The starting design is a nanobody modelled against a DUF7253 domain-containing protein, with its framework, CDR2 and CDR3 meeting a site made largely of loops.

Target sequence: MAKFWGKFGFVETAETVPGVWTDVETERDYTGDLLRNSARWEAEDKTNGDIVVNNHISVVMDDWISDPEHLSALRWVKFGNAHTKWAVTSVTMDWPRVTINLGGEYKR

Starting nanobody: QVQLQESGGGLVQAGGSLRLSCAASGNTSGIYGMGWYRQAPGKEREFVAGIIKRRTNYADSVKGRFTISRDNAKNTVYLQMNSLKPEDTAVYYCAAFKTPNDELYWGQGTQVTVSS

A model of the two together, with the target as the first chain:
């Protein structure tokens, strides 16, 4: 079982000044386990030309991601110090862990 | 080296209430979270409720009816079960974990039977 370390990216809409709502991005460091479902990691949508990473990440909850509202704001994962943002396609709470499924590259 | 002892199970009529307790003993320093699972006959063990520090999580099937709480001074977790249904019949297992990526420790279980 491979180890994961990297960053989780969260996007929340907040009122940054009165009457102005913007998306606020934050990142937090996490470690855990990388569970590959390698049968589906290849680019599965060749007609669109997108590359899809079908990986599963398992981390133990901390105070932040144990809150469903924070977890619902999770948008991307970065591996290690890489700059590539991989889109979060689904999240499953499997107490005391969270399983995070990744897809293609995250696009704003 | 953590021992978990459940108590409070029993037979109850539908609509009734029970309070389960689980006391941790042995090397309890560093327990990060505690929780409850259940296993009905012929089914897989399923998550019921958990508490990590002050954060609680519940299975959808028990939200609003069950409440988990923790007494850190006694290393004890409680499950208050209200509005019990026959579907809640199961062996209830206490679980604890130390450090975020270590294995779970399990109790021996306590039977809860809800009659209609």
């Amino acid at each position: 079982m491979a180890k994961f370390w990297g960053k989780f990216g969260f996007v929340e809409t907040a009122e940054t000044v009165p009457g102005v709502w913007t998306d606020v991005e934050t990142e937090r460091d996490y470690t855990g386990d990388l569970l590959r479902n390698s049968a589906r990691w290849e680019a599965e949508d060749k007609t669109n030309g997108d590359i899809v990473v079908n990986n599963h990440i398992s981390v133990v909850m901390d105070d932040w991601i144990s809150d469903p509202e924070h977890l619902s704001a999770l948008r991307w994962v970065k591996f290690g110090n890489a700059h590539t943002k991989w889109a979060v396609t689904s999240v499953t709470m499997d107490w005391p862990r969270v399983t995070i499924n990744l897809g293609g590259e995250y696009k704003r | 080296q953590v021992q978990l002892q459940e108590s409070g199970g029993g037979l109850v009529q539908a609509g009734g209430s029970l309070r389960l307790s689980c006391a941790a003993s042995g090397n309890t320093s560093g327990i990060y979270g505690m929780g409850w699972y259940r296993q009905a006959p012929g089914k897989e063990r399923e998550f019921v409720a958990g508490i990590i520090k002050r954060r609680t999580n519940y299975a959808d099937s028990v939200k609003g009816r069950f409440t988990i709480s923790r007494d850190n001074a006694k290393n004890t977790v409680y499950l208050q079960m209200n509005s019990l249904k026959p579907e809640d019949t199961a062996v209830y297992y206490c679980a604890a974990f130390k450090t975020p990526n270590d294995e779970l420790y399990w109790g021996q279980g306590t039977q809860v039977t809800v009659s209609s």

Residues are numbered sequentially along each chain, not by an antibody scheme. Binder Tyr37, Phe47, Ile52 and Asn57 gather around target Trp95, and Tyr37 hydrogen bonds to its backbone. Ile52 also touches target Met61, while Asn57 bonds to the backbone of target Ser66. Binder Lys53 and Arg55 form salt bridges with target Asp63 and Asp67, respectively, and binder Phe97 rests against target Val60 and Pro96. All structures and binding outcomes here are computational predictions, and none has been measured. Each round mutates the best design so far, called the template.

## Round 1: L104M

The CDR3 mutation L104M improves the modelled interface. Leu104 has no consistent partner, whereas Met104 lies against target Pro96, and binder Asn57 gains contact with target Met93. The longer, more flexible methionine probably reaches a nonpolar surface that leucine misses. This design becomes the template.

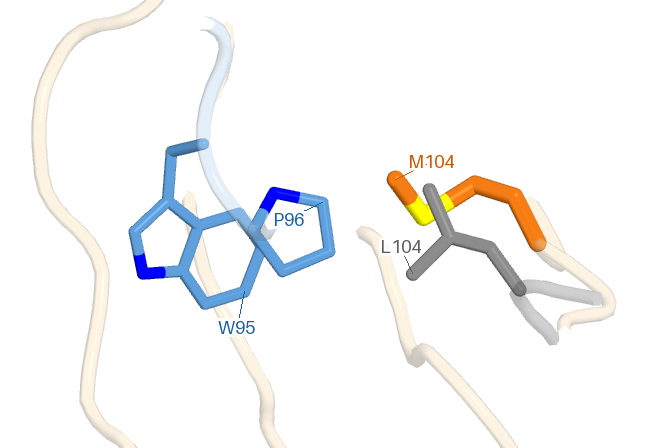
L104M beside target Trp95 and Pro96, with the old side chain in gray, the new one in orange and target residues in blue. Dashes in these pictures mark polar contacts in a single prediction; the description keeps to bonds found in a majority of the models.

## Round 2: D102T and M104I

With D102T and M104I in CDR3, the modelled interface deteriorates sharply, and both are discarded. In the template, Asp102 forms a salt bridge with target Arg97 and Met104 touches target Pro96. The variant cannot be placed reliably on the target, so its contacts are unknown, and this round cannot divide the blame.

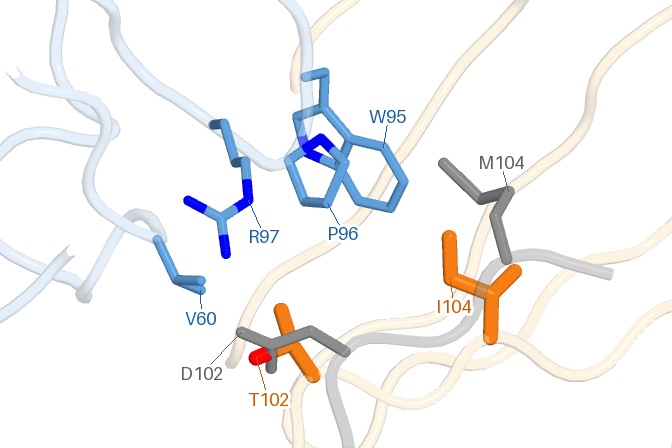
D102T and M104I with target Val60, Trp95, Pro96 and Arg97.

## Round 3: K53G

K53G, in CDR2, leaves the modelled interface essentially unchanged. Despite its salt bridge in the starting model, Lys53 makes no lasting contact in this template, and neither does glycine, which may explain the indifference. Lysine stays.

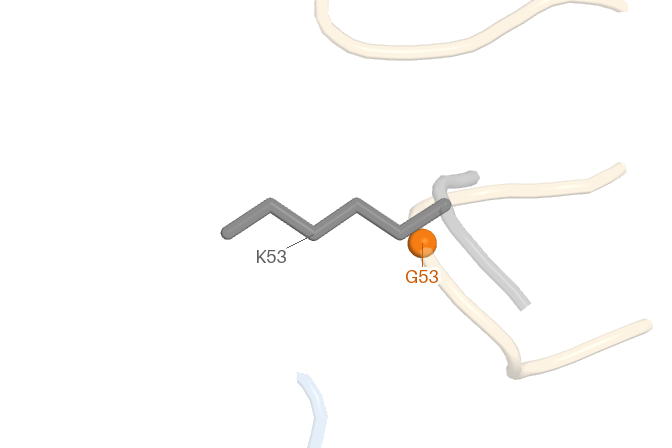
K53G, with no target residue near enough to be drawn.

## Round 4: G33A

The modelled interface deteriorates with G33A in CDR1. Gly33 only grazes target Trp95, while alanine presses against both Trp95 and Pro96. Other contacts appear, but binder Tyr32 loses its hydrogen bond to target Met61, and binder Asn57 and Phe97 leave target Met93 and Val60, respectively. The added methyl group seems to shift how the nanobody sits, and glycine is retained.

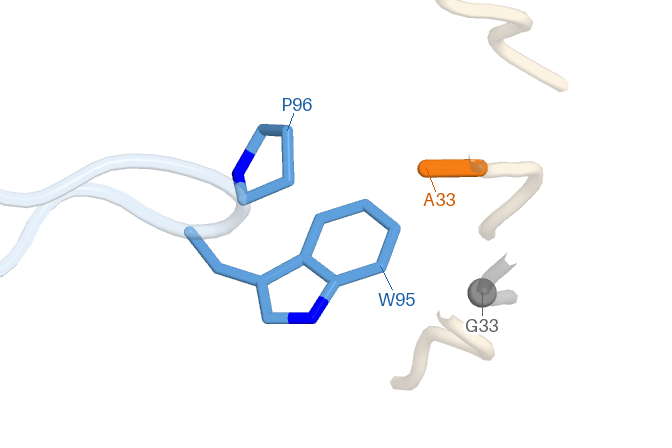
G33A next to target Trp95 and Pro96.

## Round 5: Y32H and T99K

Pairing Y32H in CDR1 with T99K in CDR3 makes little difference to the modelled interface. His32 keeps tyrosine's hydrogen bond to the backbone of target Met61 but gives up its contact with Val60. Lys99 merely brushes that valine, where Thr99 has no regular partner, and binder Lys53 regains contact with target Asp63. The template is unchanged.

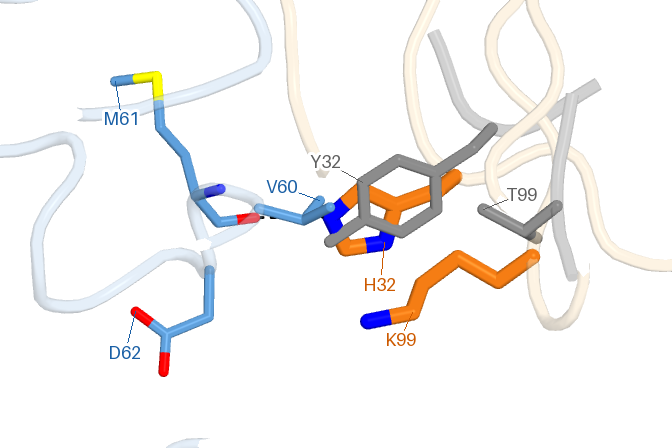
Y32H and T99K with target Val60, Met61 and Asp62.

## Round 6: M34L and I51M

The modelled interface holds level under M34L in CDR1 and I51M in CDR2. Both positions only skim target Trp95 before and after, so these conservative hydrophobic exchanges probably alter little of the binding surface. Neither is kept.

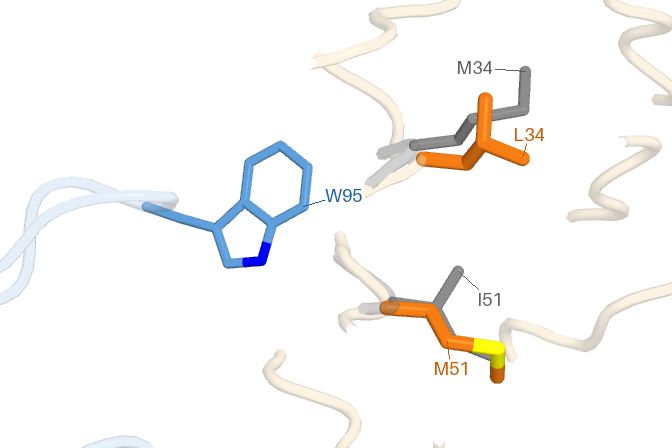
M34L and I51M near target Trp95.

## Round 7: R55N

R55N, in CDR2, has no appreciable effect on the modelled interface and is not adopted. In the template, Arg55 simply leans on target Ser66. Asn55 touches target Ser66 and Asp67 and hydrogen bonds to Ser66 and the Asp63 backbone. The new bonds may only repay the cost of taking polar groups out of water.

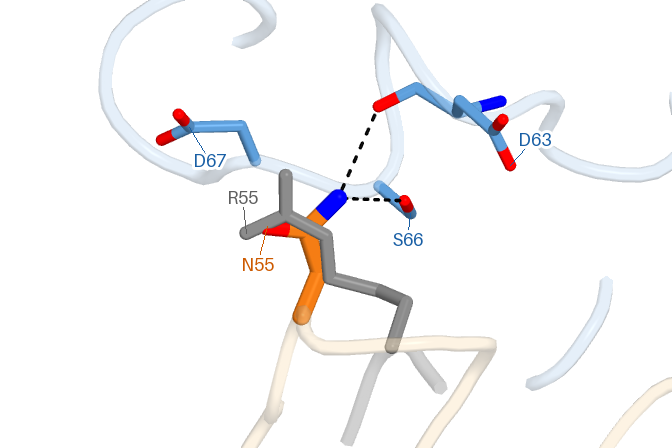
R55N beside target Asp63, Ser66 and Asp67.

## Round 8: Y32H and R55N

When Y32H and R55N are combined, the modelled interface improves. His32 again releases target Val60 while holding the Met61 backbone, and Asn55 again adds bonds to target Asp63 and Ser66. In addition, binder Ile52 reaches target Ser66, and binder Lys53 forms a salt bridge with target Asp63. Neither mutation helped in its earlier round, which suggests that they cooperate in seating CDR2 against this loop. Both enter the template.

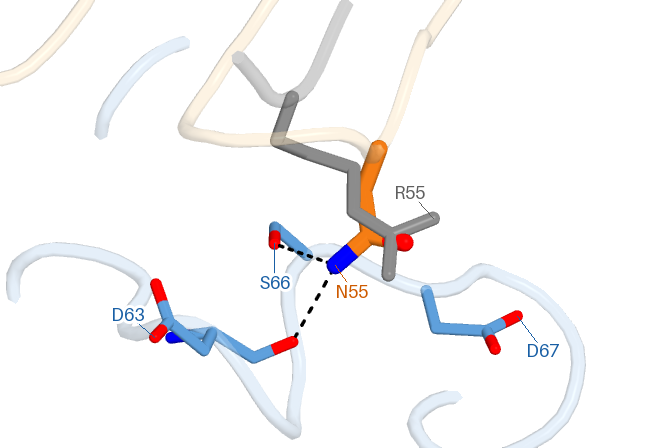
R55N, one mutation of the pair, with target Asp63, Ser66 and Asp67.

## Round 9: H32Y and N55H

The reversion H32Y, together with N55H, makes the modelled interface deteriorate markedly. Tyr32 recovers contact with target Val60, and His55 trades the hydrogen bond to target Ser66 for another to Asp63. Binder Ile52 loses target Ser66, and the salt bridge from binder Lys53 breaks. The two larger residues may unseat CDR2, although their effects are not separated. His32 and Asn55 remain.

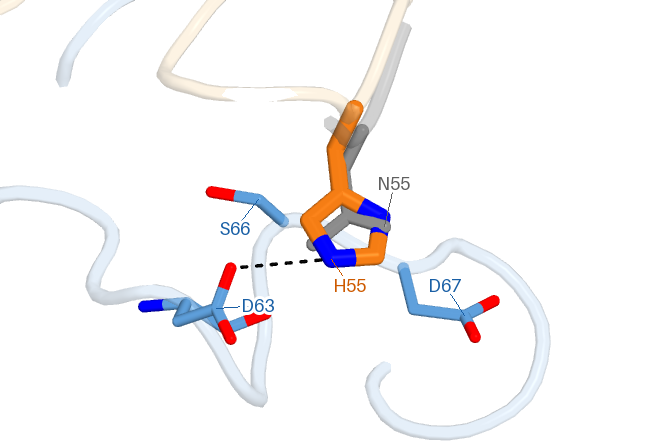
N55H with target Asp63, Ser66 and Asp67.

## Round 10: N55D

With N55D, the modelled interface deteriorates. Asp55 still bonds to target Ser66, but loses the bond to the Asp63 backbone and brings a negative charge close to target Asp67. Because the two side chains are nearly the same shape, repulsion and the missing amide donor are the likely causes. The template keeps asparagine.

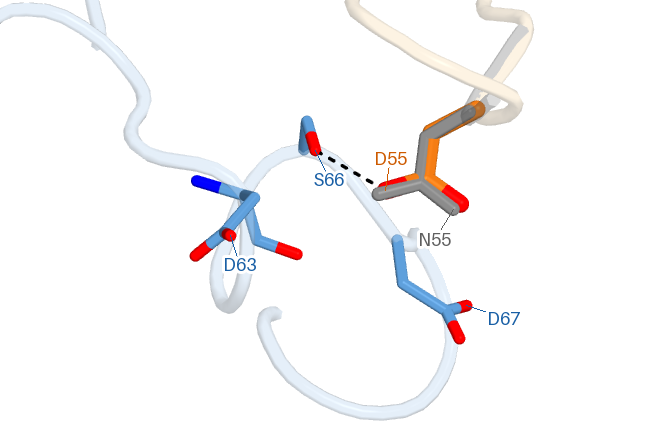
N55D alongside target Asp63, Ser66 and Asp67.

## Round 11: I52L

I52L, in CDR2, causes the modelled interface to deteriorate and is dropped. Leucine preserves contact with target Met61 and Trp95 but touches Asp62 in place of Ser66. Binder Lys53 exchanges its salt bridge with target Asp63 for a backbone hydrogen bond, and binder Asn55 no longer nestles against target Ser66. Moving the side-chain branch apparently disturbs the neighbouring polar contacts.

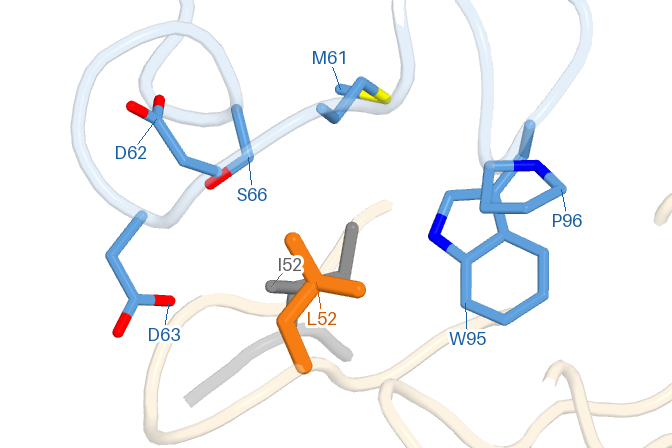
I52L among target Met61, Asp62, Asp63, Ser66, Trp95 and Pro96.

## Round 12: F97R

The modelled interface deteriorates severely with F97R in CDR3. Phe97 covers target Val60 and Pro96, whereas the variant yields no dependable binding arrangement. A positive charge probably suits this nonpolar patch poorly, especially with target Arg97 nearby. The mutation is rejected.

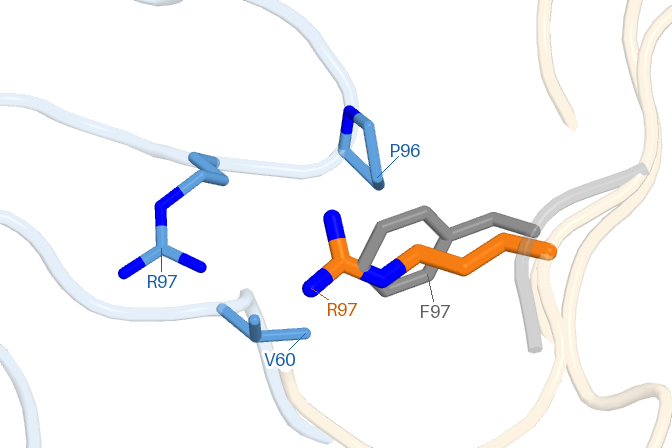
F97R laid onto the template's pose, with target Val60, Pro96 and Arg97.

## Round 13: F97L

Under F97L, the modelled interface deteriorates, so phenylalanine stays. Leucine touches the same target residues, Val60 and Pro96, and binder Asp102 gains contact with Val60. The contacts alone do not explain the loss, though an aromatic ring may cover the patch more fully.

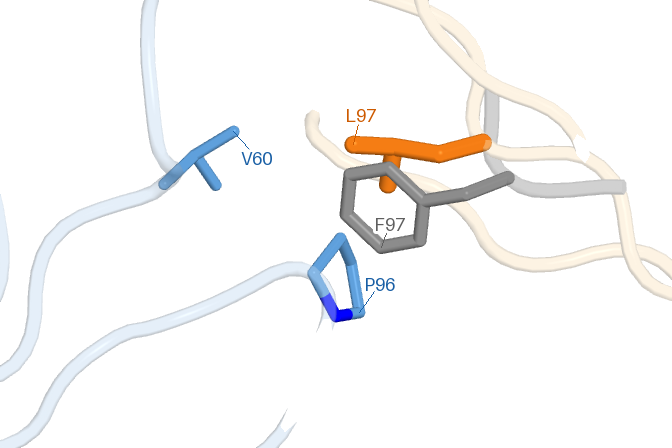
F97L against target Val60 and Pro96.

## Round 14: N55G and F97Y

N55G with F97Y leaves the modelled interface about where it was. Tyr97 lies on target Val60 and Pro96 as phenylalanine does, while Gly55 forfeits asparagine's hydrogen bonds. Binder Ile52 gains a backbone hydrogen bond to target Ser66, and binder Met104 leaves target Pro96. The mutations may each be tolerated or may offset one another, and neither is carried forward.

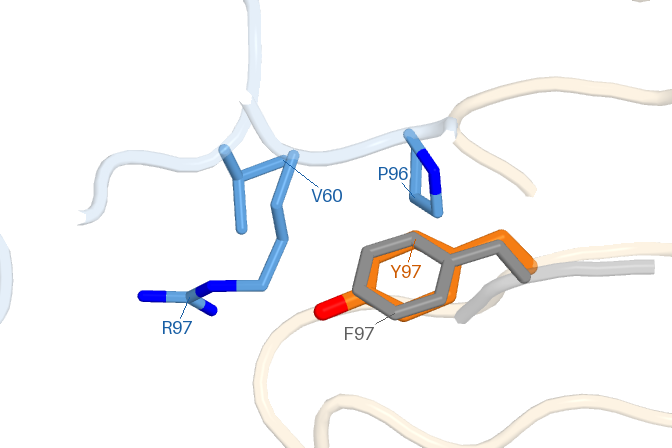
F97Y with target Val60, Pro96 and Arg97.

## Round 15: D102T

With D102T alone, the modelled interface deteriorates. The salt bridge to target Arg97 gives way to contact between Thr102 and target Val60, and binder Phe97 picks up target Trp95. These nonpolar gains appear not to replace the charge pair. Asp102 is retained.

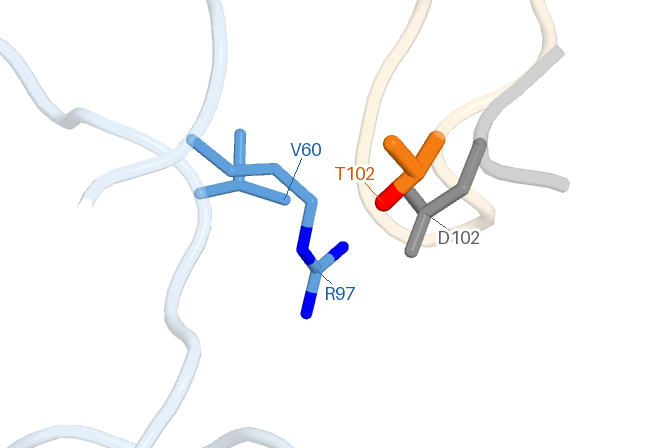
D102T near target Val60 and Arg97.

## Round 16: I51Q and I52Y

After I51Q and I52Y in CDR2, the modelled interface deteriorates greatly, and the template stands. Position 51 stays marginal to target Trp95, while Tyr52 keeps target Met61 and Ser66 but loses Trp95. Binder Asn57 also leaves that tryptophan, although Met104 reaches it, and binder His32 loses its bond to target Met61. Tyrosine may be too bulky here, but Gln51 could also contribute.

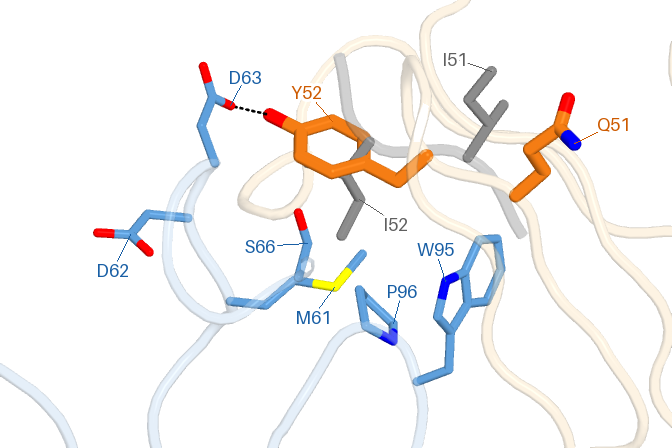
I52Y and I51Q with target Met61, Asp62, Asp63, Ser66, Trp95 and Pro96.

## Final design and target preferences

The best design is that of round 8, carrying Y32H, R55N and L104M. Its modelled interface is much improved over the start and is predicted with moderate confidence.

Final nanobody: QVQLQESGGGLVQAGGSLRLSCAASGNTSGIHGMGWYRQAPGKEREFVAGIIKRNTNYADSVKGRFTISRDNAKNTVYLQMNSLKPEDTAVYYCAAFKTPNDEMYWGQGTQVTVSS

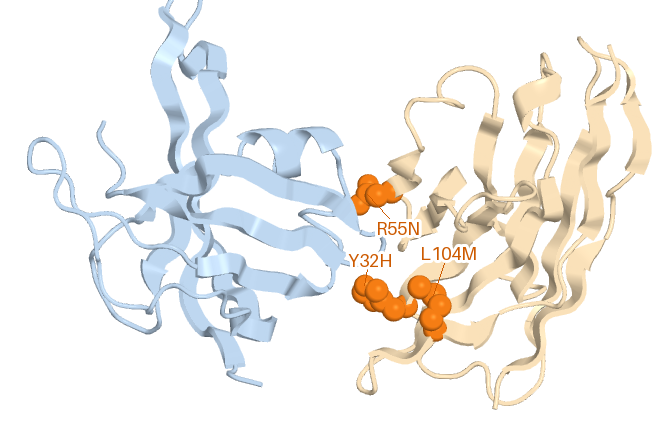
The final complex, with the target in pale blue, the binder in pale orange and side chains that differ from the start as orange spheres.

The predictions favor a binder that surrounds target Trp95 with Tyr37, Phe47, Ile52 and Asn57, covers target Val60 and Pro96 with an aromatic residue at position 97, and reaches Pro96 with Met104. At the edge of this largely nonpolar core, they favor an acidic residue at binder position 102, opposite target Arg97. Along the target loop from Met61 to Asp67, they prefer binder His32 and Asn55 as a pair, accompanied by a salt bridge from Lys53, although glycine at 55 is tolerated alongside Tyr97.

The predictions disfavor even a methyl group at binder position 33, leucine at 52, a negative charge at 55, and arginine or leucine at 97. The pairs I51Q with I52Y, H32Y with N55H, and D102T with M104I fare especially badly. Added contacts alone do not ensure better predicted binding, particularly when they displace existing ones.